Recognition of a Bacteroidales twin-arginine translocation signal domain-containing protein by a minibinder

Target sequence: MNRRNFLKSAGIAGGVFGDVEFFMQRYFDHTIDVITNPEPLDILGWPLYLPGSVARDYYKLWTKERLNRIIEAAEARGIAIEINNTARTPHEEFITMAKRAGLKFTFGSDTRNHTMGRLDYCLQVAKKCGLTRSDFFVPKRAL

Starting binder, 76 residues: MSLADRYWEAYERGDLEEAQRLAEELFEKYKPELERLKEKYKDDPYVPKVRVSFPDRPRRVLILEVDGFILAFNLN

Here is the predicted structure of the unmutated complex.
Amino acid sequence: MNRRNFLKSAGIAGGVFGDVEFFMQRYFDHTIDVITNPEPLDILGWPLYLPGSVARDYYKLWTKERLNRIIEAAEARGIAIEINNTARTPHEEFITMAKRAGLKFTFGSDTRNHTMGRLDYCLQVAKKCGLTRSDFFVPKRAL
Amino acid sequence: MSLADRYWEAYERGDLEEAQRLAEELFEKYKPELERLKEKYKDDPYVPKVRVSFPDRPRRVLILEVDGFILAFNLN
Repeated sequence: MNRRNFLKSAGIAGGVFGDVEFFMQRYFDHTIDVITNPEPLDILGWPLYLPGSVARDYYKLWTKERLNRIIEAAEARGIAIEINNTARTPHEEFITMAKRAGLKFTFGSDTRNHTMGRLDYCLQVAKKCGLTRSDFFVPKRAL
Repeated sequence: MSLADRYWEAYERGDLEEAQRLAEELFEKYKPELERLKEKYKDDPYVPKVRVSFPDRPRRVLILEVDGFILAFNLN
């Protein structure tokens, strides 16, 4: 389906959701592949980020089932979750679920001109979800 | 008390503006070390010690941990 026809059918139930769901399933499968890839990975960056064309459906697409699948995969590999200030992901529900499962967290900012970016979302959502110092990632190996 | 300890104290008491300021101070203090490590490992395909993945492709990220504060630096 070309982009123009997709946009024309956006107000029609079923077909538009089906196209968006097809994209989401591929996107989700890729996310799981990244997490389960045998190459070393310590932090999942920009988790749950969705491109602008589907971002309005973010909460519909990130079902509890998909969130649990990611958490289980990350927990099995000891992978930490980045809370990203630019993307403002992941959302509170995911952070709460991940904390309950024992996952660790880190913050990501938009570093510009060799200065650290703002962490407003990161700090606020972490406090709201009850994250304490012990919930934060510590590298497994020293440099 | 270390600068990192002051950051965590501010965060835990809910003084998030102070936590932001202290995080910026920590970044500036250790930025020269981060730049040195970035140069040291720029061509090493098996560094960083920590990887961060984006939805479209993996990125190489160097992580420096300082007294429980994490500094991340994009190698790309």

The site on this Bacteroidales protein combined helices, strands and loops. The binder's first two helices lay along the target's stretch from H114 to F136, its first strand paired with the target strand at I43 to G45, and its other strands approached target P139. All structures and binding outcomes here were computed, and none was measured in an experiment. Each round edited the binder and was compared with the best design so far.

Round 1. Three edits, E to D at position 24, L to I at position 37 and D to K at position 56, were predicted to diminish binding. The shorter D24 nearly lost touch with target M116, while I37 settled against target L143 and K56 traded a faint contact with target H30 for one with W46. Lost reach at position 24 may have mattered, but no edit was tested alone. The starting design was kept.

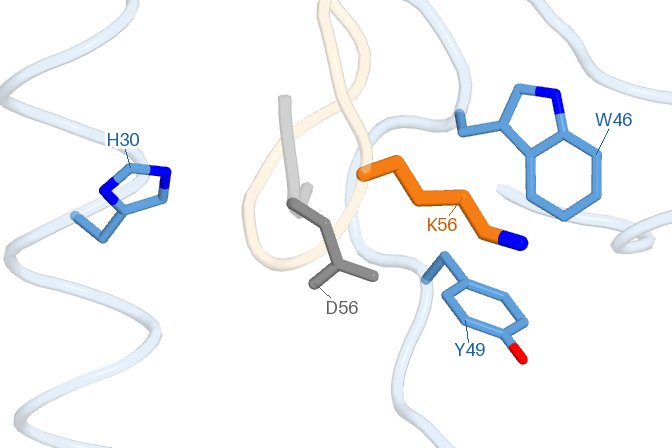
D to K at position 56 near target H30, W46 and Y49, with the old side chain gray, the new one orange and target residues blue. These views use one predicted model apiece and draw its polar contacts as dashes; the text goes by what most predictions agree on, which may be fewer bonds.

Round 2. F to Y at position 73 was predicted to be tolerated, with binding about unchanged. The phenylalanine, on the third strand, had no stable target contact, whereas the tyrosine rested against target M116. The new contact brought no evident benefit, and the edit was not kept.

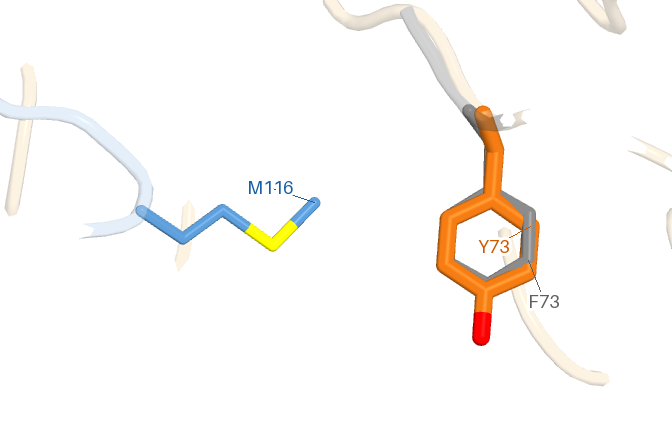
F to Y at position 73 beside target M116.

Round 3. A to E at position 23 was predicted to impair binding. The alanine, in the second helix, had sat against target M116. Glutamate also reached target L119, but binder E12 and Q20 lost hydrogen bonds to the target backbone. A larger, charged group probably fitted poorly between these nonpolar side chains, and alanine stayed.

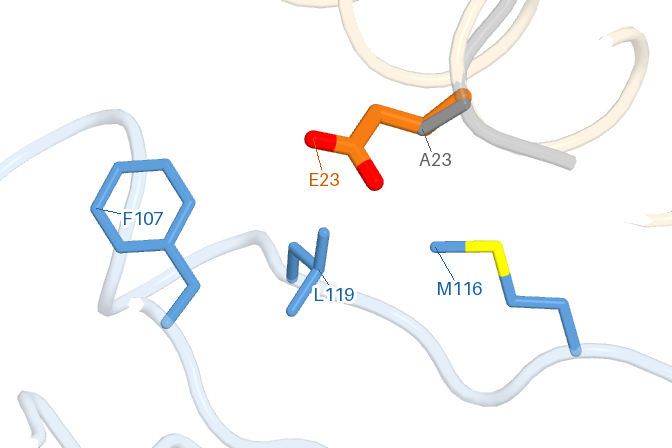
A to E at position 23 with target F107, M116 and L119.

Round 4. With W to D at position 8, S to V at position 53 and F to Y at position 54, the modelled interaction got much weaker. D8 formed a salt bridge with target R133 but gave up the tryptophan's contact with F136. The binder adopted a different pose, in which position 53 no longer paired with target G45 and position 54 moved from target W46 to L143. All three edits were discarded.

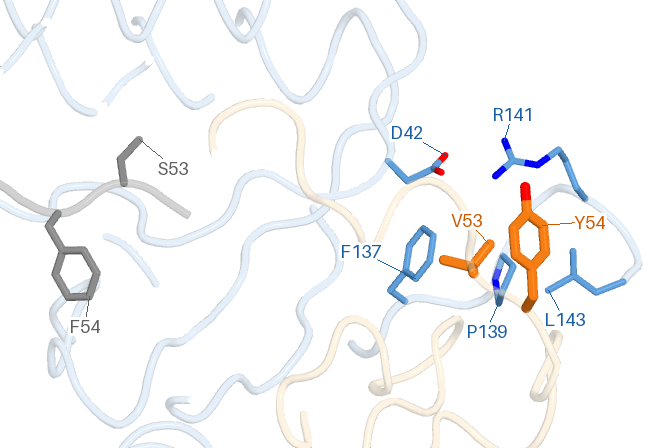
S to V at position 53 and F to Y at position 54 near target F137, P139 and L143, with the old binder laid onto the new pose.

Round 5. F to Y at position 27 and A to K at position 72 were together predicted to boost binding. Binder Y27 kept contact with target M116 and exchanged H114 and T115 for G117. Where alanine had made no lasting contact, K72 formed a salt bridge with target E82 and a hydrogen bond to the backbone of F107. This charge pairing was a plausible source of the gain, though it was not isolated. Both edits were carried forward.

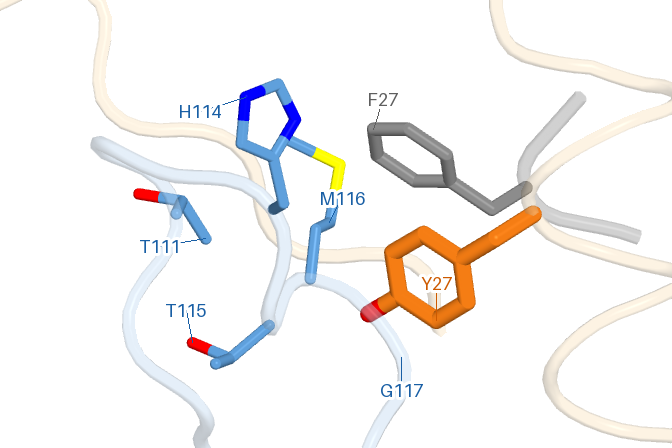
F to Y at position 27 with target T111, H114, T115, M116 and G117.

Round 6. Q to L at position 20 was predicted to be severely damaging. From the second helix, the glutamine had hydrogen-bonded to the backbone of target G117, L119 and D120. Leucine still touched target L119 and L123 but had no polar group to offer, which suggested that this spot needed a hydrogen-bonding partner more than extra nonpolar surface. Glutamine was retained.

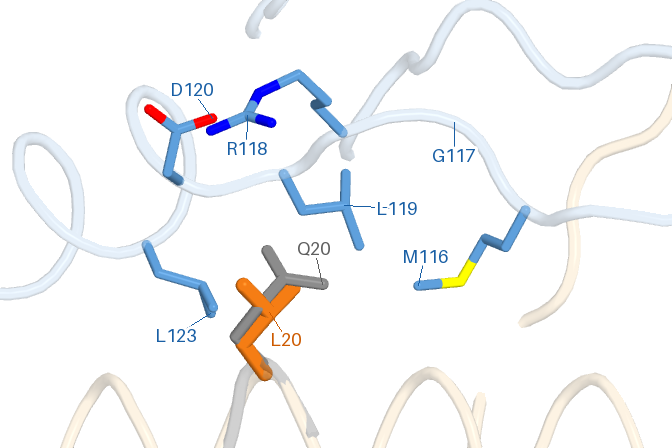
Q to L at position 20 with target M116 to D120 and L123.

Round 7. The modelled interaction got stronger with I to V at position 63, F to Y at position 73 and L to I at position 75. V63 gave up marginal contacts, and position 75 stayed clear of the target. Y73 added target T111 to the M116 contact that phenylalanine had by then acquired. Since the same tyrosine had been neutral in round 2, any benefit from it presumably depended on the other changes. This became the best design so far.

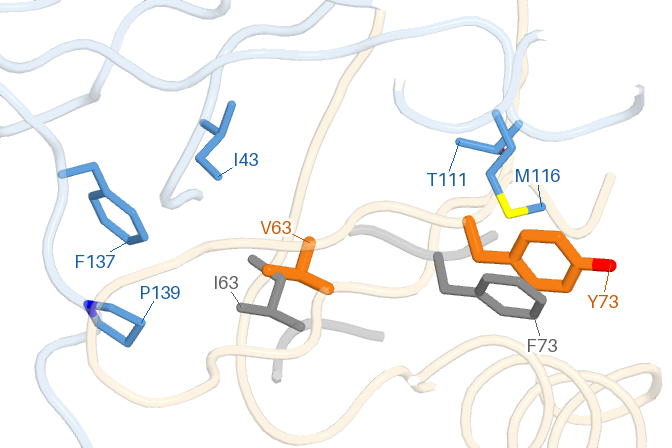
F to Y at position 73 and I to V at position 63 with target I43, T111, M116, F137 and P139.

Round 8. R to L at position 51 was predicted to diminish binding. The arginine, on the first strand, had touched target P40 and made backbone hydrogen bonds with D42 and I43. Leucine met target L41 and kept only the I43 pairing. A looser strand junction, or the loss of positive charge near acidic target residues, could explain the result. The edit was dropped.

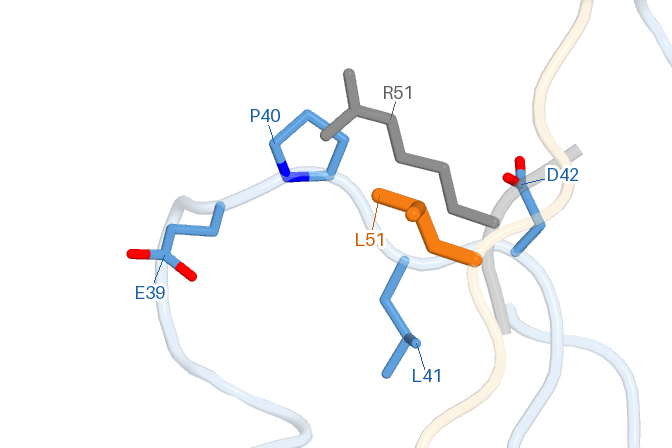
R to L at position 51 beside target E39, P40, L41 and D42.

Round 9. W to Q at position 8 was predicted to impair binding greatly. The tryptophan, in the first helix, had lain against target R133 and F136, and without it the binder could not be placed with confidence. A broad aromatic ring suits both an arginine and a phenylalanine, so its removal probably contributed in round 4 as well. Tryptophan stayed.

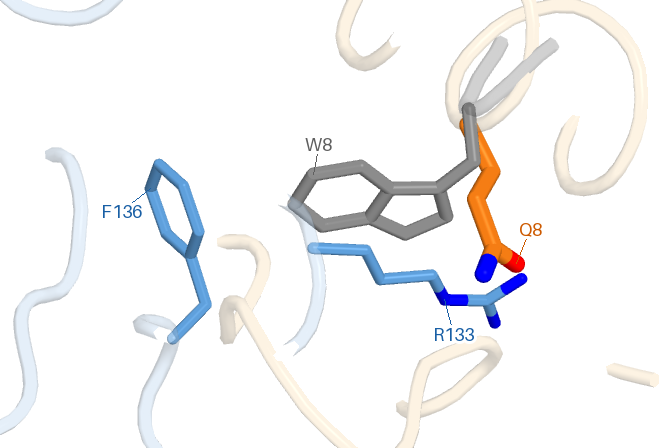
W to Q at position 8 near target R133 and F136, with the variant laid onto the earlier design's pose.

Round 10. G to Y at position 14, with Y to Q at position 73, was predicted to be highly damaging. The glycine had grazed target K127 from the loop between the helices, and Y73 had covered target T111 and M116. No reliable arrangement emerged for the variant. Either a strained turn or the lost ring might have been responsible, and neither edit was kept.

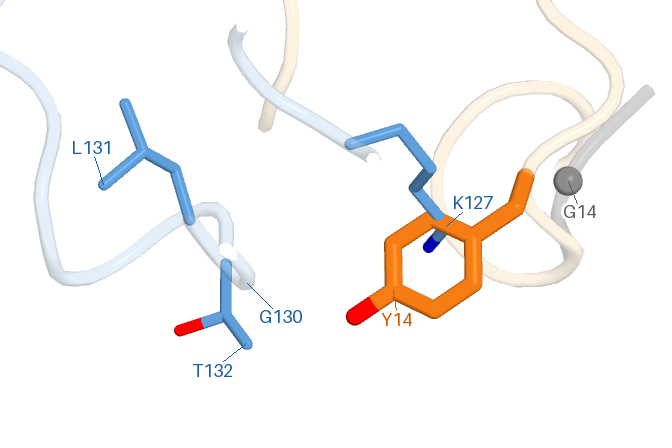
G to Y at position 14 near target K127, G130, L131 and T132, with the variant laid onto the earlier design's pose.

Round 11. L to E at position 16, R to F at position 59 and I to W at position 70 made the modelled interaction weaker. E16 kept the leucine's neighbours, target L123, Q124 and K127, and added a salt bridge to K127. W70 gained target V138 alongside P139, but F59 lost target W46 and the pose shifted. The new contacts evidently did not compensate, and the set was discarded.

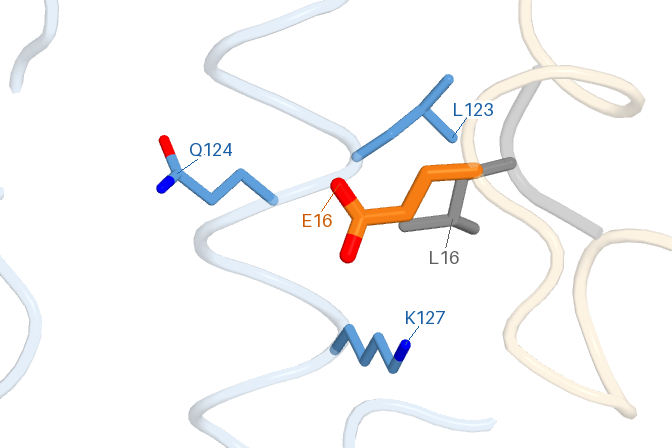
L to E at position 16 with target L123, Q124 and K127.

Round 12. A large fall in predicted binding followed E to R at position 24, D to L at position 56 and E to S at position 65. R24 hydrogen-bonded to the backbone of target H114 and M116 but brought a positive charge close to target R118. L56 moved from target Y49 to the target's Y27 and H30, and S65 lost target P139. Charge repulsion was one possible cause among several. None was carried forward.

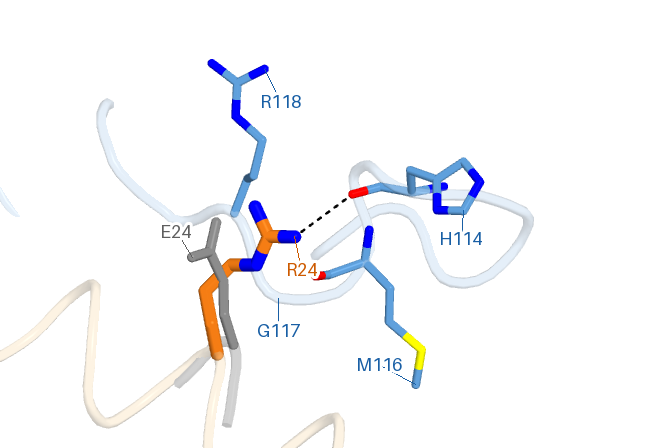
E to R at position 24 with target H114, M116, G117 and R118.

Round 13. Y to D at position 7, V to I at position 50 and E to D at position 65 were predicted to diminish binding sharply. D7 lost the tyrosine's contact with target L123. Valine had nestled among target D42, I43, F137 and P139, but the bulkier I50 touched only I43, while D65 still reached P139. Poorer nonpolar fit at positions 7 and 50 seemed a likely explanation, and the edits were dropped.

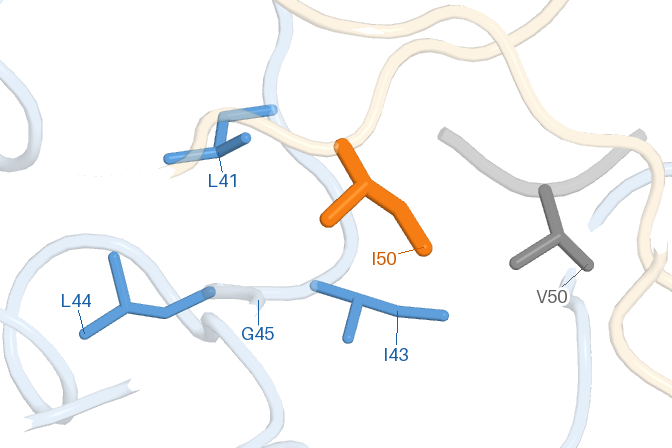
V to I at position 50 near target L41, I43, L44 and G45, with the old binder laid onto the new pose.

Round 14. N to Y at position 74 was predicted to be advantageous. The tyrosine preserved this third-strand position's backbone hydrogen bond to target T111 and its contact with R112. It also lay against target D110 and hydrogen-bonded to W46. A long ring with a polar tip apparently bridged parts of the site that asparagine could not span. This became the best design so far.

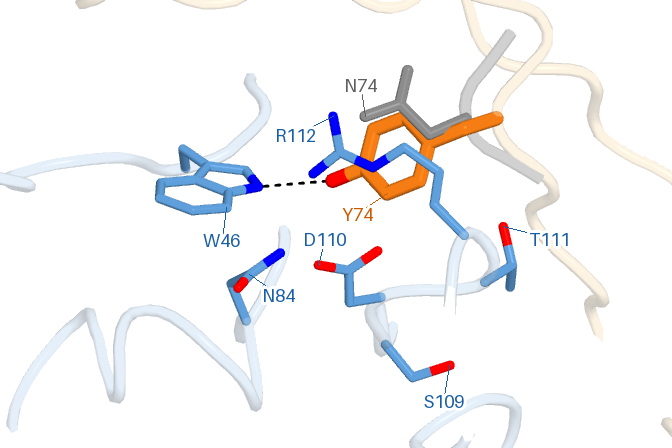
N to Y at position 74 with target W46, N84 and S109 to R112.

Round 15. Y to H at position 11, P to M at position 55 and L to A at position 64 left the modelled interaction far weaker. The smaller H11 kept target L131 and F136 and met F107, but lost L123, A126 and K127. M55 gave up the proline's contacts with target T31 and L44 and its backbone hydrogen bond to H30, while A64 only brushed target L143. The pose shifted, perhaps because separate footholds loosened at once. The set was discarded.

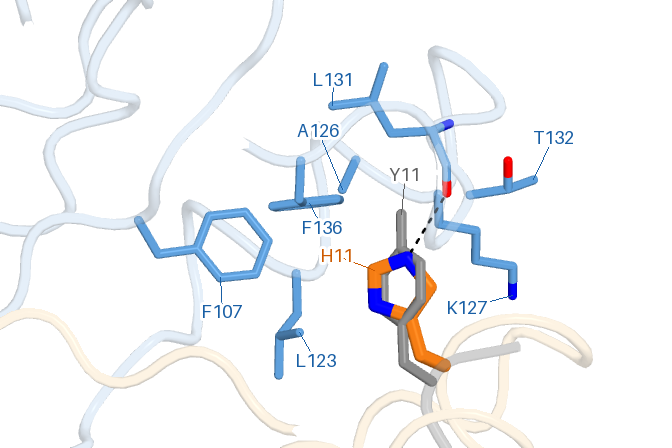
Y to H at position 11 with target F107, L123, A126, K127, L131 and F136.

Round 16. R to G at position 57 was predicted to impair binding. Neither residue held a stable target contact, so direct contacts did not explain the result. Glycine may have made this loop more flexible, and arginine was retained.

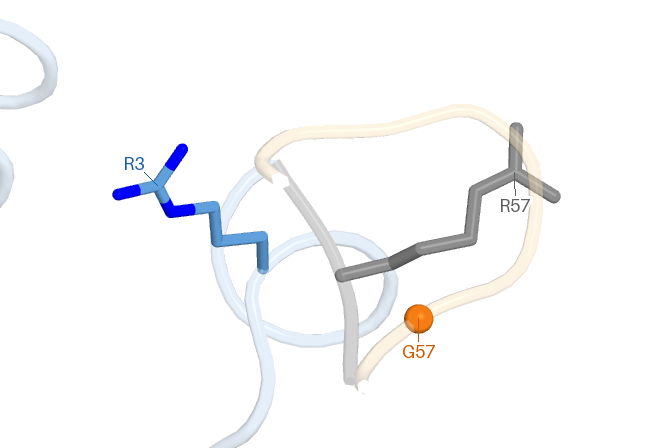
R to G at position 57 with target R3.

Round 17. E to A at position 12, E to Q at position 24 and F to W at position 54 were predicted to diminish binding. A12 lost contact with target T132 and a hydrogen bond to the backbone of R133. Q24 touched target G117 but gave up the salt bridge to R118, and W54 left target G45 and W46 for the target's Y27 and Y49. Any of these losses could have contributed, and the edits were not kept.

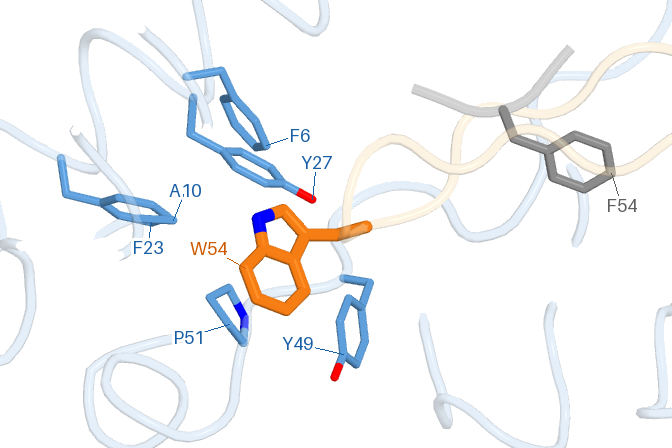
F to W at position 54 near target F23, Y27 and Y49, with the old binder laid onto the new pose.

The best design overall came from round 14 and carried Y27, V63, K72, Y73, Y74 and I75. It was predicted to bind far better than the starting design, with a confidently modelled interface.

Final binder: MSLADRYWEAYERGDLEEAQRLAEELYEKYKPELERLKEKYKDDPYVPKVRVSFPDRPRRVLVLEVDGFILKYYIN

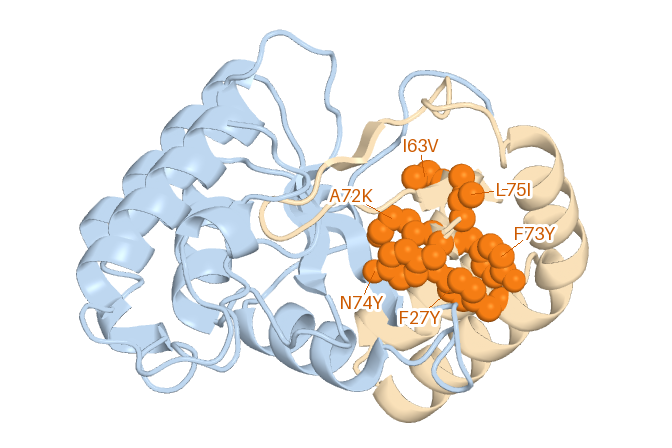
The final complex, with the target pale blue, the binder pale orange and side chains that differ from the start shown as orange spheres.

The predictions favored a binder that gripped this target at several places. Single edits gave the clearest evidence: a broad aromatic W8 against target R133 and F136, a hydrogen-bonding Q20 at the target backbone around G117 to D120, a small A23, R51 at the strand junction, and Y74 spanning target W46 and D110 to R112. Grouped edits suggested, less firmly, a positive K72 facing target E82, tyrosines at positions 27 and 73 over target T111 and M116, Y7 and Y11 against target L123, and an acidic E24 near target R118. They also favored keeping the compact V50, along with F54 and P55, at either end of the paired strand.

The predictions argued against polar replacements for W8, nonpolar ones for Q20 or R51, glutamate at position 23, glycine at position 57 and, tentatively, positive charge near target R118. A new contact, even a salt bridge, did not by itself mean stronger predicted binding.